Scientist: The target is a ubiquitin-like domain-containing protein from Eubacteriales: MILVEVQVPVLNRRYDFELDEESLVADLTELVAELIREKEELTGKTEKHCFYVLEQERILREDETLEQQGVRNGNILYLI

The starting binder is a nanobody, numbered sequentially rather than by an antibody scheme: EVQLVESGGGLVQAGGSLRLSCVASGIDKSSDYMAWYRQPPGNERDWVATIKGRVRMYADSVKGRFTVSRDNAKNTLYLQMNSLEPEDTATYYCWDGDRKIWGQGTLVTVSS

Co-folded model of the target and the binder:
């Protein structure tokens, strides 16, 4: 588990998450987006999202894990 | 019938630690979506932390001090509370998000 900050620019909100760095990014993106939508009581279907890692200045590949892509504690992920 | 029973609350001095437990009984499989809420005296129930699958999510007020975890073999949800402050004083409730049921609550009092 690593502790990261997830920022959602379209909502102008940030959240603190512990994520399993051994899970695929595709699975984490889907679950994080679902939890945020439930918390903010948003309607409609969950759209596909990506994680942009501020410290690496890139979008994470969905078919690899956070660990494989060097995401660390304290990193800031933009959910876009 | 499914029941959630919280325990581990009590009186603690500021800066101290407590670990809350929430034991689920009457279930044949563990829920994937569980949360902790708290209700300070005279206030509304506030969200504290959520665990769903391999993801844990925290309120800003408890960031870095509280950790949610679970042991599915024991059907138990935990909340580890460190660096407690008087503003953490509340009745803490366990919530099963899959079944939409609440526990009875356990009182935590943090003295200054």
């Amino acid at each position: 588990m690593i502790l990261v900050e997830v920022q959602v620019p379209v909502l102008n909100r940030r959240y603190d998450f512990e994520l399993d760095e051994e899970s695929l990014v595709a699975d984490l993106t889907e679950l994080v987006a679902e939890l945020i939508r439930e918390k903010e009581e948003l309607t409609g279907k969950t759209e596909k999202h990506c994680f942009y890692v501020l410290e690496q200045e890139r979008i994470l590949r969905e078919d690899e894990t956070l660990e494989q892509q060097g995401v660390r504690n304290g990193n800031i992920l933009y959910l876009i | 019938e499914v029941q959630l029973v919280e325990s581990g609350g009590g009186l603690v001095q500021a800066g101290g630690s407590l670990r809350l437990s929430c034991v689920a009984s009457g279930i044949d499989k563990s829920s994937d979506y569980m949360a902790w809420y708290r209700q300070p005296p005279g206030n509304e129930r506030d969200w504290v932390a959520t665990i769903k699958g391999r993801v844990r999510m925290y309120a800003d007020s408890v960031k870095g001090r509280f950790t949610v975890s679970r042991d599915n073999a024991k059907n138990t949800l935990y909340l580890q509370m460190n660096s407690l402050e008087p503003e953490d004083t509340a009745t803490y409730y366990c919530w099963d998000g899959d079944r939409k049921i609440w526990g009875q609550g356990t009182l935590v009092t943090v003295s200054s």

Where do they meet?

Colleague: Mainly at the binder's CDR2 loop. It pairs backbone to backbone with the target's acidic Asp16, Glu18 and Asp20, along a strand and into the following loop. Binder Val55 sits against target Phe17, Leu19, Leu31, Val32 and Leu35, a hydrophobic patch between strand and helix. That helix also presents Glu34 and Glu38. All structures and outcomes here are computed, with no experiment behind them.

Scientist: The first design has Met57Ile and Tyr58Glu in CDR2. Met57 rests on target Tyr15 and Phe17, while Tyr58 hydrogen-bonds to Glu18 and the Asp16 backbone. Is it predicted to attach better?

Colleague: No, less well, and the start remains the current lead. No reliable binding pose emerges. Glutamate may be repelled by the acidic strand, or branched isoleucine may fit poorly.

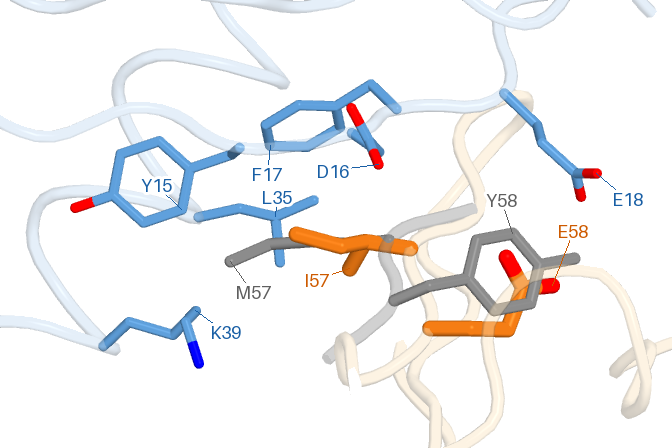
Met57Ile and Tyr58Glu near target Tyr15, Asp16, Phe17 and Glu18, with old side chains gray, new ones orange and target residues blue. Here and below, any dashes link polar atoms that lie close in one sampled model; the text goes by what most predictions agree on, which may be fewer bonds.

Scientist: Next come Met34Thr in CDR1 and Arg54Lys in CDR2. Met34 has no steady target contact; Arg54 forms a backbone bond and salt bridge with target Asp20. Predicted upgrade or downgrade?

Colleague: An upgrade in the model, so both carry forward. Lys54 keeps the same interactions and Thr34 stays off the target, leaving the gain unexplained.

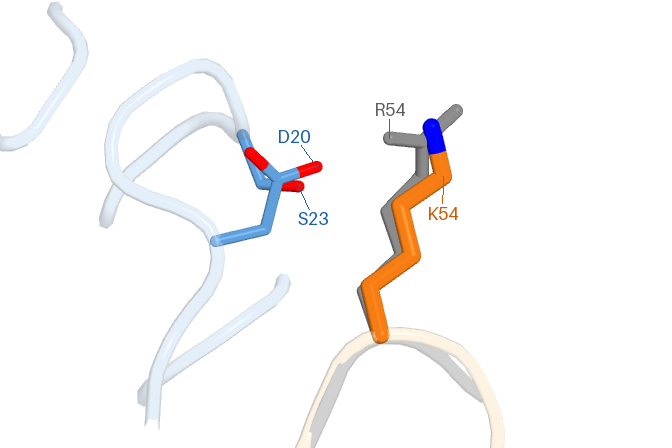
Arg54Lys beside target Asp20 and Ser23.

Scientist: Now Lys54His, Arg56Asn and Tyr58Leu. Lys54 and Arg56 form salt bridges with target Asp20 and Glu18, and Tyr58 hydrogen-bonds to Glu18. True or false: predicted binding is weaker than the current lead's.

Colleague: False; it is modelled as tighter, and all three are kept. Hydrogen bonds replace both salt bridges, Leu58 lies against Glu18, and the backbone pairing survives. That pairing may matter more than matching every charge.

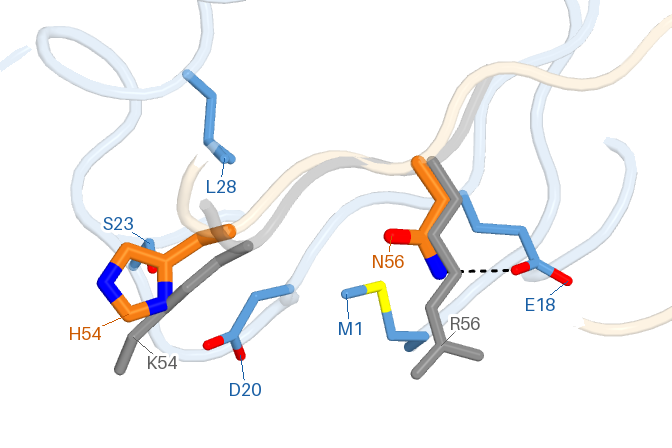
Lys54His and Arg56Asn near target Met1, Glu18 and Asp20.

Scientist: Do Tyr33Ser and Leu58Met lose or gain predicted affinity? Tyr33, in CDR1, hydrogen-bonds to target Glu38, and Leu58 leans on Glu18.

Colleague: Neither, so the current lead stays. Ser33 only grazes Glu38, while Met58 reproduces leucine's contacts, probably because it is similarly nonpolar and close in size.

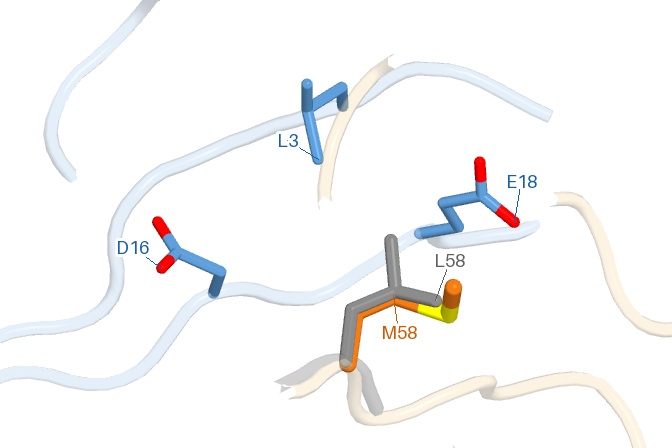
Leu58Met beside target Leu3, Asp16 and Glu18.

Scientist: Take Asn56Lys, Leu58Tyr and, in CDR3, Asp98Lys. Asn56 touches target Met1 and Glu18, Leu58 touches Asp16 and Glu18, and Asp98 has no steady partner. Is attachment expected to improve?

Colleague: No, it is predicted to be far poorer. Lys56 makes a salt bridge and Tyr58 a hydrogen bond with Glu18, but binder His54 loses its hydrogen bonds to Asp20, and Val55 leaves target Val32. The longer side chains may unseat the loop.

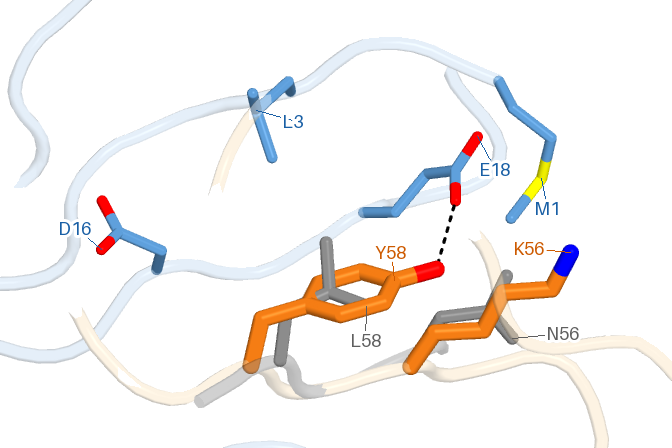
Asn56Lys and Leu58Tyr near target Met1, Asp16 and Glu18.

Scientist: How about His54Lys with Gly97Ser? His54 bonds to target Asp20 through backbone and side chain; Gly97, in CDR3, makes no steady contact. Upgrade or downgrade?

Colleague: A predicted upgrade, and the new current lead. Lys54 keeps the backbone bond and rests on Asp20 without a salt bridge, while Ser97 stays clear. Binder Met57 trades target Tyr15 for Leu35, and Tyr33 and Lys52 lose their polar links to Glu38. Closer packing on the helix may help, but neither mutation can take sole credit.

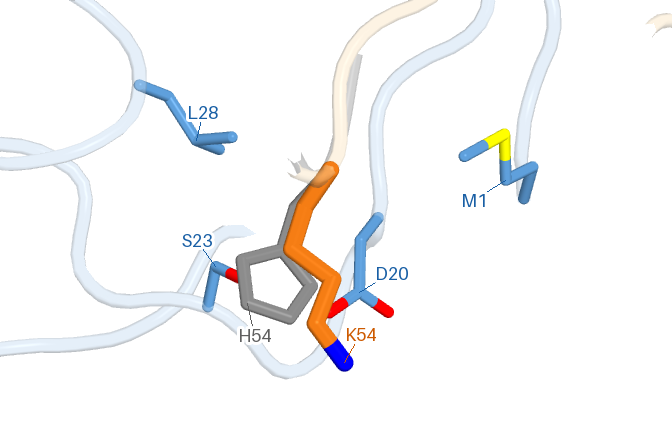
His54Lys among target Met1, Asp20, Ser23 and Leu28.

Scientist: Then Tyr33Gly, Thr50Ile and Val55Leu. Tyr33 now lies on target Leu35 and Glu38, Thr50 in CDR2 brushes Leu35, and Val55 fills the hydrophobic patch. True or false: this is modelled as binding less tightly.

Colleague: True, by a wide margin, and its position on the target is uncertain. Leucine may overfill valine's place, though either companion mutation could be responsible.

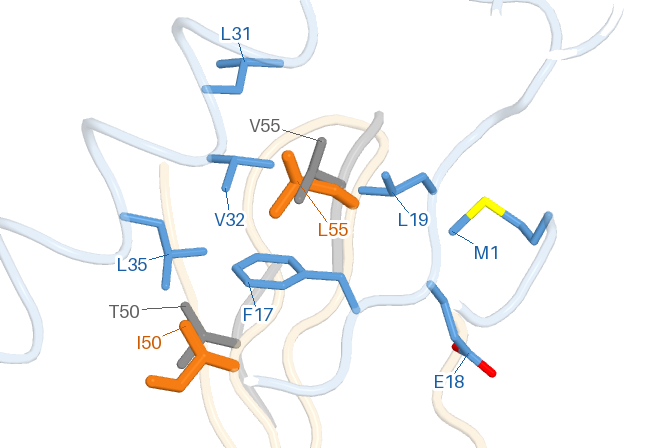
Val55Leu and Thr50Ile near target Phe17, Leu19, Leu31, Val32 and Leu35.

Scientist: What of Lys52Arg and Lys54Ala? In CDR2, Lys52 lies across target Leu31 and Leu35 to pair with Glu34, and Lys54 rests on Asp20. Is affinity lost or gained?

Colleague: Predicted affinity falls. Arg52 pairs with both Glu34 and Glu38 but no longer packs against Leu31, and Ala54 retains only the backbone bond. The extra salt bridge apparently cannot offset the lost packing.

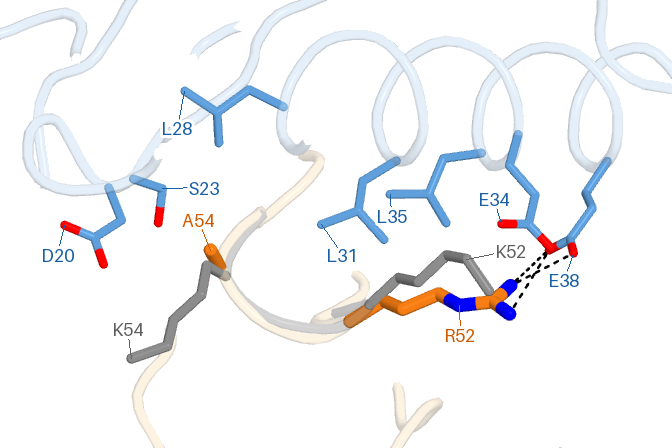
Lys54Ala and Lys52Arg near target Asp20, Leu31, Glu34 and Glu38.

Scientist: Consider Gly53Glu in CDR2 with Asp98Gln. Neither original residue steadily touches the target. Does the model have it attaching better?

Colleague: No, about as before, and the current lead is unchanged. Glu53 reaches target Leu31, Gln98 finds no partner, and binder Lys52 loses its packing against Glu34. These small changes may cancel.

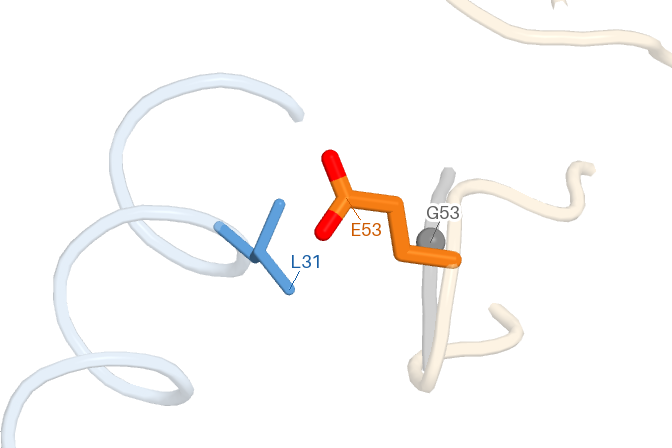
Gly53Glu beside target Leu31.

Scientist: Here are Met57Ile and Leu58Asn. Met57 spans target Phe17, Leu35 and Lys39, and Leu58 sits on the strand at Asp16 and Glu18. Upgrade or downgrade?

Colleague: A large predicted downgrade, without a dependable pose. Isoleucine may lack methionine's flexible reach from strand to helix, but both designs containing it also put a polar residue at 58, so the cause is open.

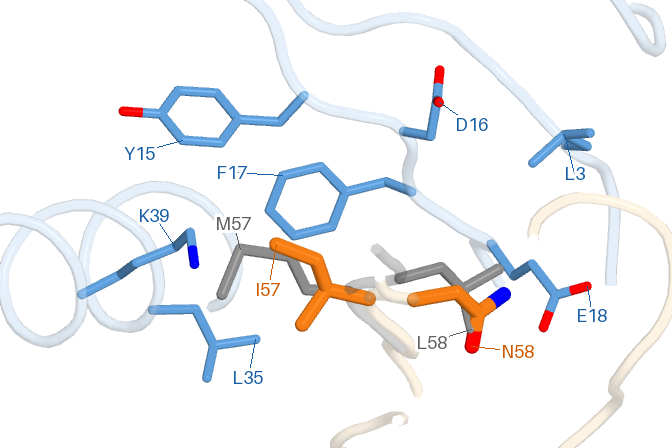
Met57Ile and Leu58Asn near target Asp16, Phe17, Glu18 and Leu35.

Scientist: Next, Tyr33Leu and Leu58Arg. Tyr33 covers target Leu35 and Glu38, and Leu58 lies against Glu18. True or false: predicted binding weakens.

Colleague: True, it is computed to be weaker. Leu33 keeps tyrosine's partners, but Arg58 holds only the Asp16 backbone bond, with no salt bridge despite the nearby acids. Binder Val55 loses target Val32 and Leu35, which suggests a less well seated core.

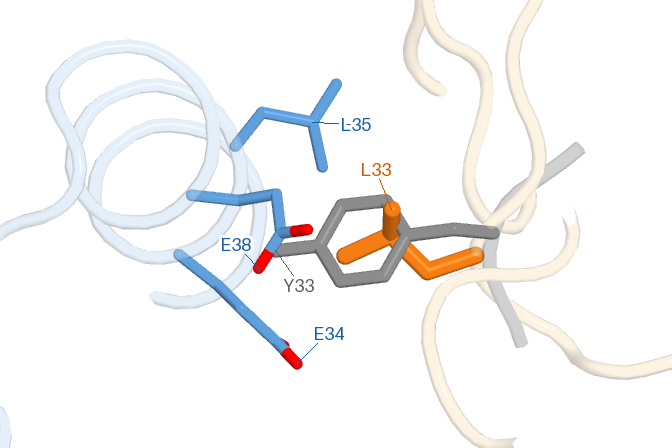
Tyr33Leu beside target Glu34, Leu35 and Glu38.

Scientist: And Tyr33Phe with Met57Tyr? Both original residues touch target Leu35, with Tyr33 also on Glu38 and Met57 on Phe17 and Lys39. Loss or gain?

Colleague: A steep loss of predicted affinity, with no convincing placement. A rigid ring at 57 may not fit between strand and helix, though the missing hydroxyl at 33 could also matter.

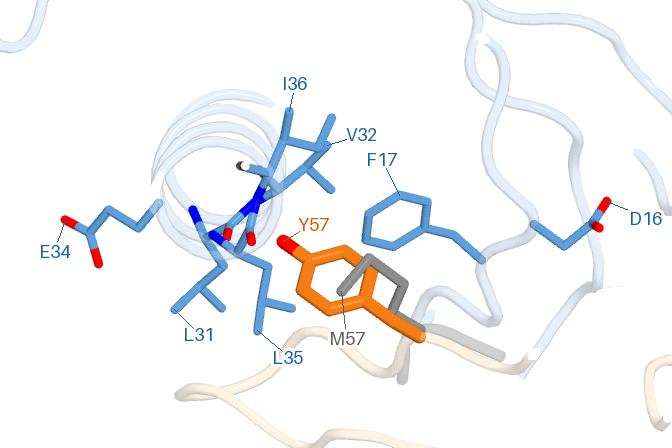
Met57Tyr, laid onto the earlier design's pose, near target Phe17, Leu31, Val32 and Leu35.

Scientist: Now Gly53Leu, Val55Tyr and Leu58Glu. Gly53 has no steady partner, Val55 occupies the hydrophobic patch, and Leu58 meets target Asp16 and Glu18. Is better attachment predicted?

Colleague: No, much worse, and the model cannot settle on a pose. Tyrosine plausibly crowds the patch, while glutamate again brings negative charge to an acidic strand.

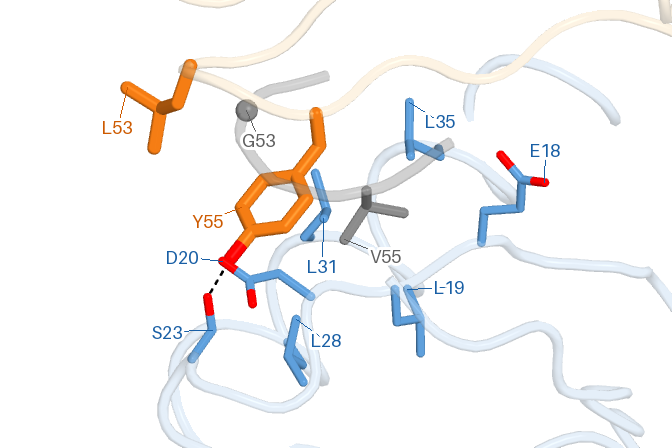
Val55Tyr and Gly53Leu near target Leu19, Leu28, Leu31 and Leu35.

Scientist: Suppose Gly53Leu comes with Lys52Asn. Gly53 is off the target, while Lys52 touches its Leu31, Glu34 and Leu35. Upgrade or downgrade?

Colleague: A major downgrade in the prediction. Asn52 merely skims Leu31, Leu53 skims target Met1, and binder Val55 loses Phe17 and Val32. Short, neutral asparagine probably cannot cover the leucines and reach the glutamate, and Leu53 may distort the turn.

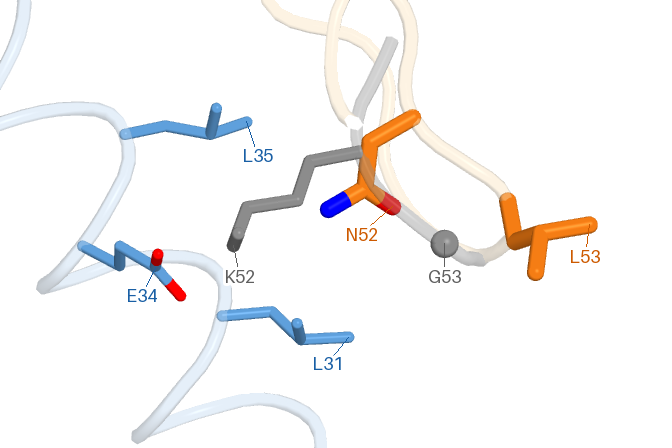
Lys52Asn and Gly53Leu beside target Leu31, Glu34 and Leu35.

Scientist: Take Ser30Met and Tyr33Ser, both in CDR1. Ser30 makes no steady contact, and Tyr33 rests on target Leu35 and Glu38. True or false: modelled binding is less tight.

Colleague: False; it is predicted to be tighter, and this becomes the current lead. Met30 stays off the target, Ser33 hydrogen-bonds to Glu38, and binder Lys52 regains its salt bridge there. Serine may leave room for that arrangement, but it brought no net gain alongside Leu58Met, so context or Met30 may matter.

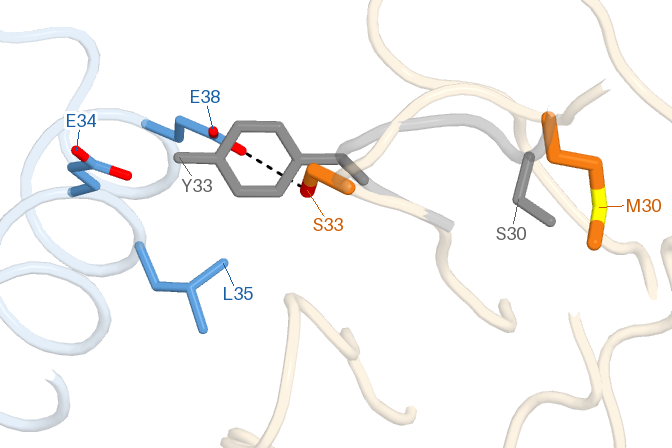
Tyr33Ser and Ser30Met, with target Glu34, Leu35 and Glu38.

Scientist: What about Ser33Ile and Leu58Tyr? Ser33 bonds to target Glu38, and Leu58 leans on Glu18. Does affinity fall or rise?

Colleague: It is predicted to fall. Ile33 packs against the helix and Tyr58 hydrogen-bonds to Glu18, but binder Lys52 loses its Glu38 salt bridge and Val55 leaves Val32. That Val32 contact also vanished with the earlier Leu58Tyr, hinting that the ring shifts the loop.

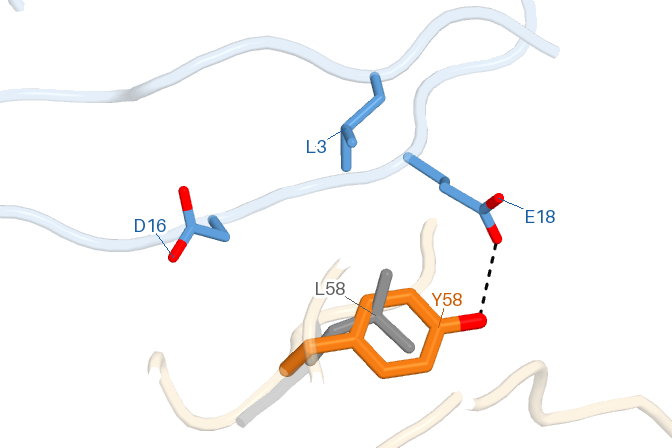
Leu58Tyr beside target Leu3, Asp16 and Glu18.

Scientist: Then Lys54Leu and Leu58Ala. Lys54 rests on target Asp20, and Leu58 on Glu18 with a backbone bond to Asp16. Is it expected to attach better?

Colleague: No, far less well in the model. Leu54 keeps only its backbone bond, Ala58 has no steady contact, and binder Val55 loses target Leu35. The strand pairing seems to need side-chain support at its ends.

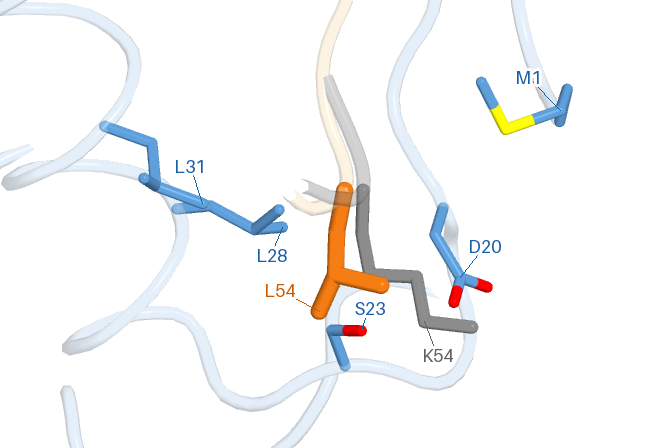
Lys54Leu near target Asp20, Ser23, Leu28 and Leu31.

Scientist: Which design is best overall?

Colleague: The current lead, carrying Ser30Met, Tyr33Ser, Met34Thr, Arg54Lys, Arg56Asn, Tyr58Leu and Gly97Ser. It has a confidently modelled interface and far better predicted binding than the start: EVQLVESGGGLVQAGGSLRLSCVASGIDKMSDSTAWYRQPPGNERDWVATIKGKVNMLADSVKGRFTVSRDNAKNTLYLQMNSLEPEDTATYYCWDSDRKIWGQGTLVTVSS

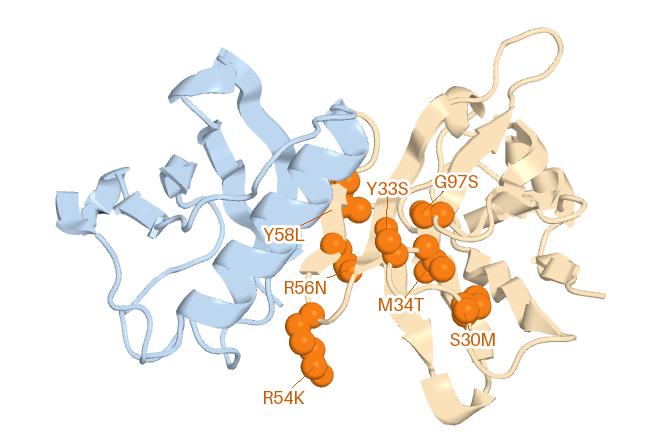
The final complex, with the target pale blue, the binder pale orange and side chains that differ from the start as orange spheres.

Scientist: So what does this target want from a binder?

Colleague: The predictions favor a CDR2 that pairs its backbone at 54, 56 and 58 with target Asp20, Glu18 and Asp16. Along it, they prefer lysine at 54, though histidine is tolerated, a modest hydrogen-bonding asparagine at 56, and medium-sized, nonpolar leucine or methionine at 58. Compact Val55 and flexible Met57 cover the hydrophobic patch, and every design replacing either loses a reliable pose.

At the helix, they favor Lys52, whose carbon chain covers target Leu31 and Leu35 while its charge meets Glu34 and Glu38, with a small hydroxyl-bearing residue at 33 nearby. In the framework, binder Trp47 rests on target Lys39 and Lys63 pairs with Asp16.

Because mutations always come in groups, individual preferences remain inferences. The predictions argue against extra bulk at 55, branched or aromatic residues at 57, a short neutral residue at 52, nonpolar residues at 54, and charged, small or aromatic residues at 58. Even on this acidic surface, they do not favor adding a salt bridge at the cost of packing or backbone pairing.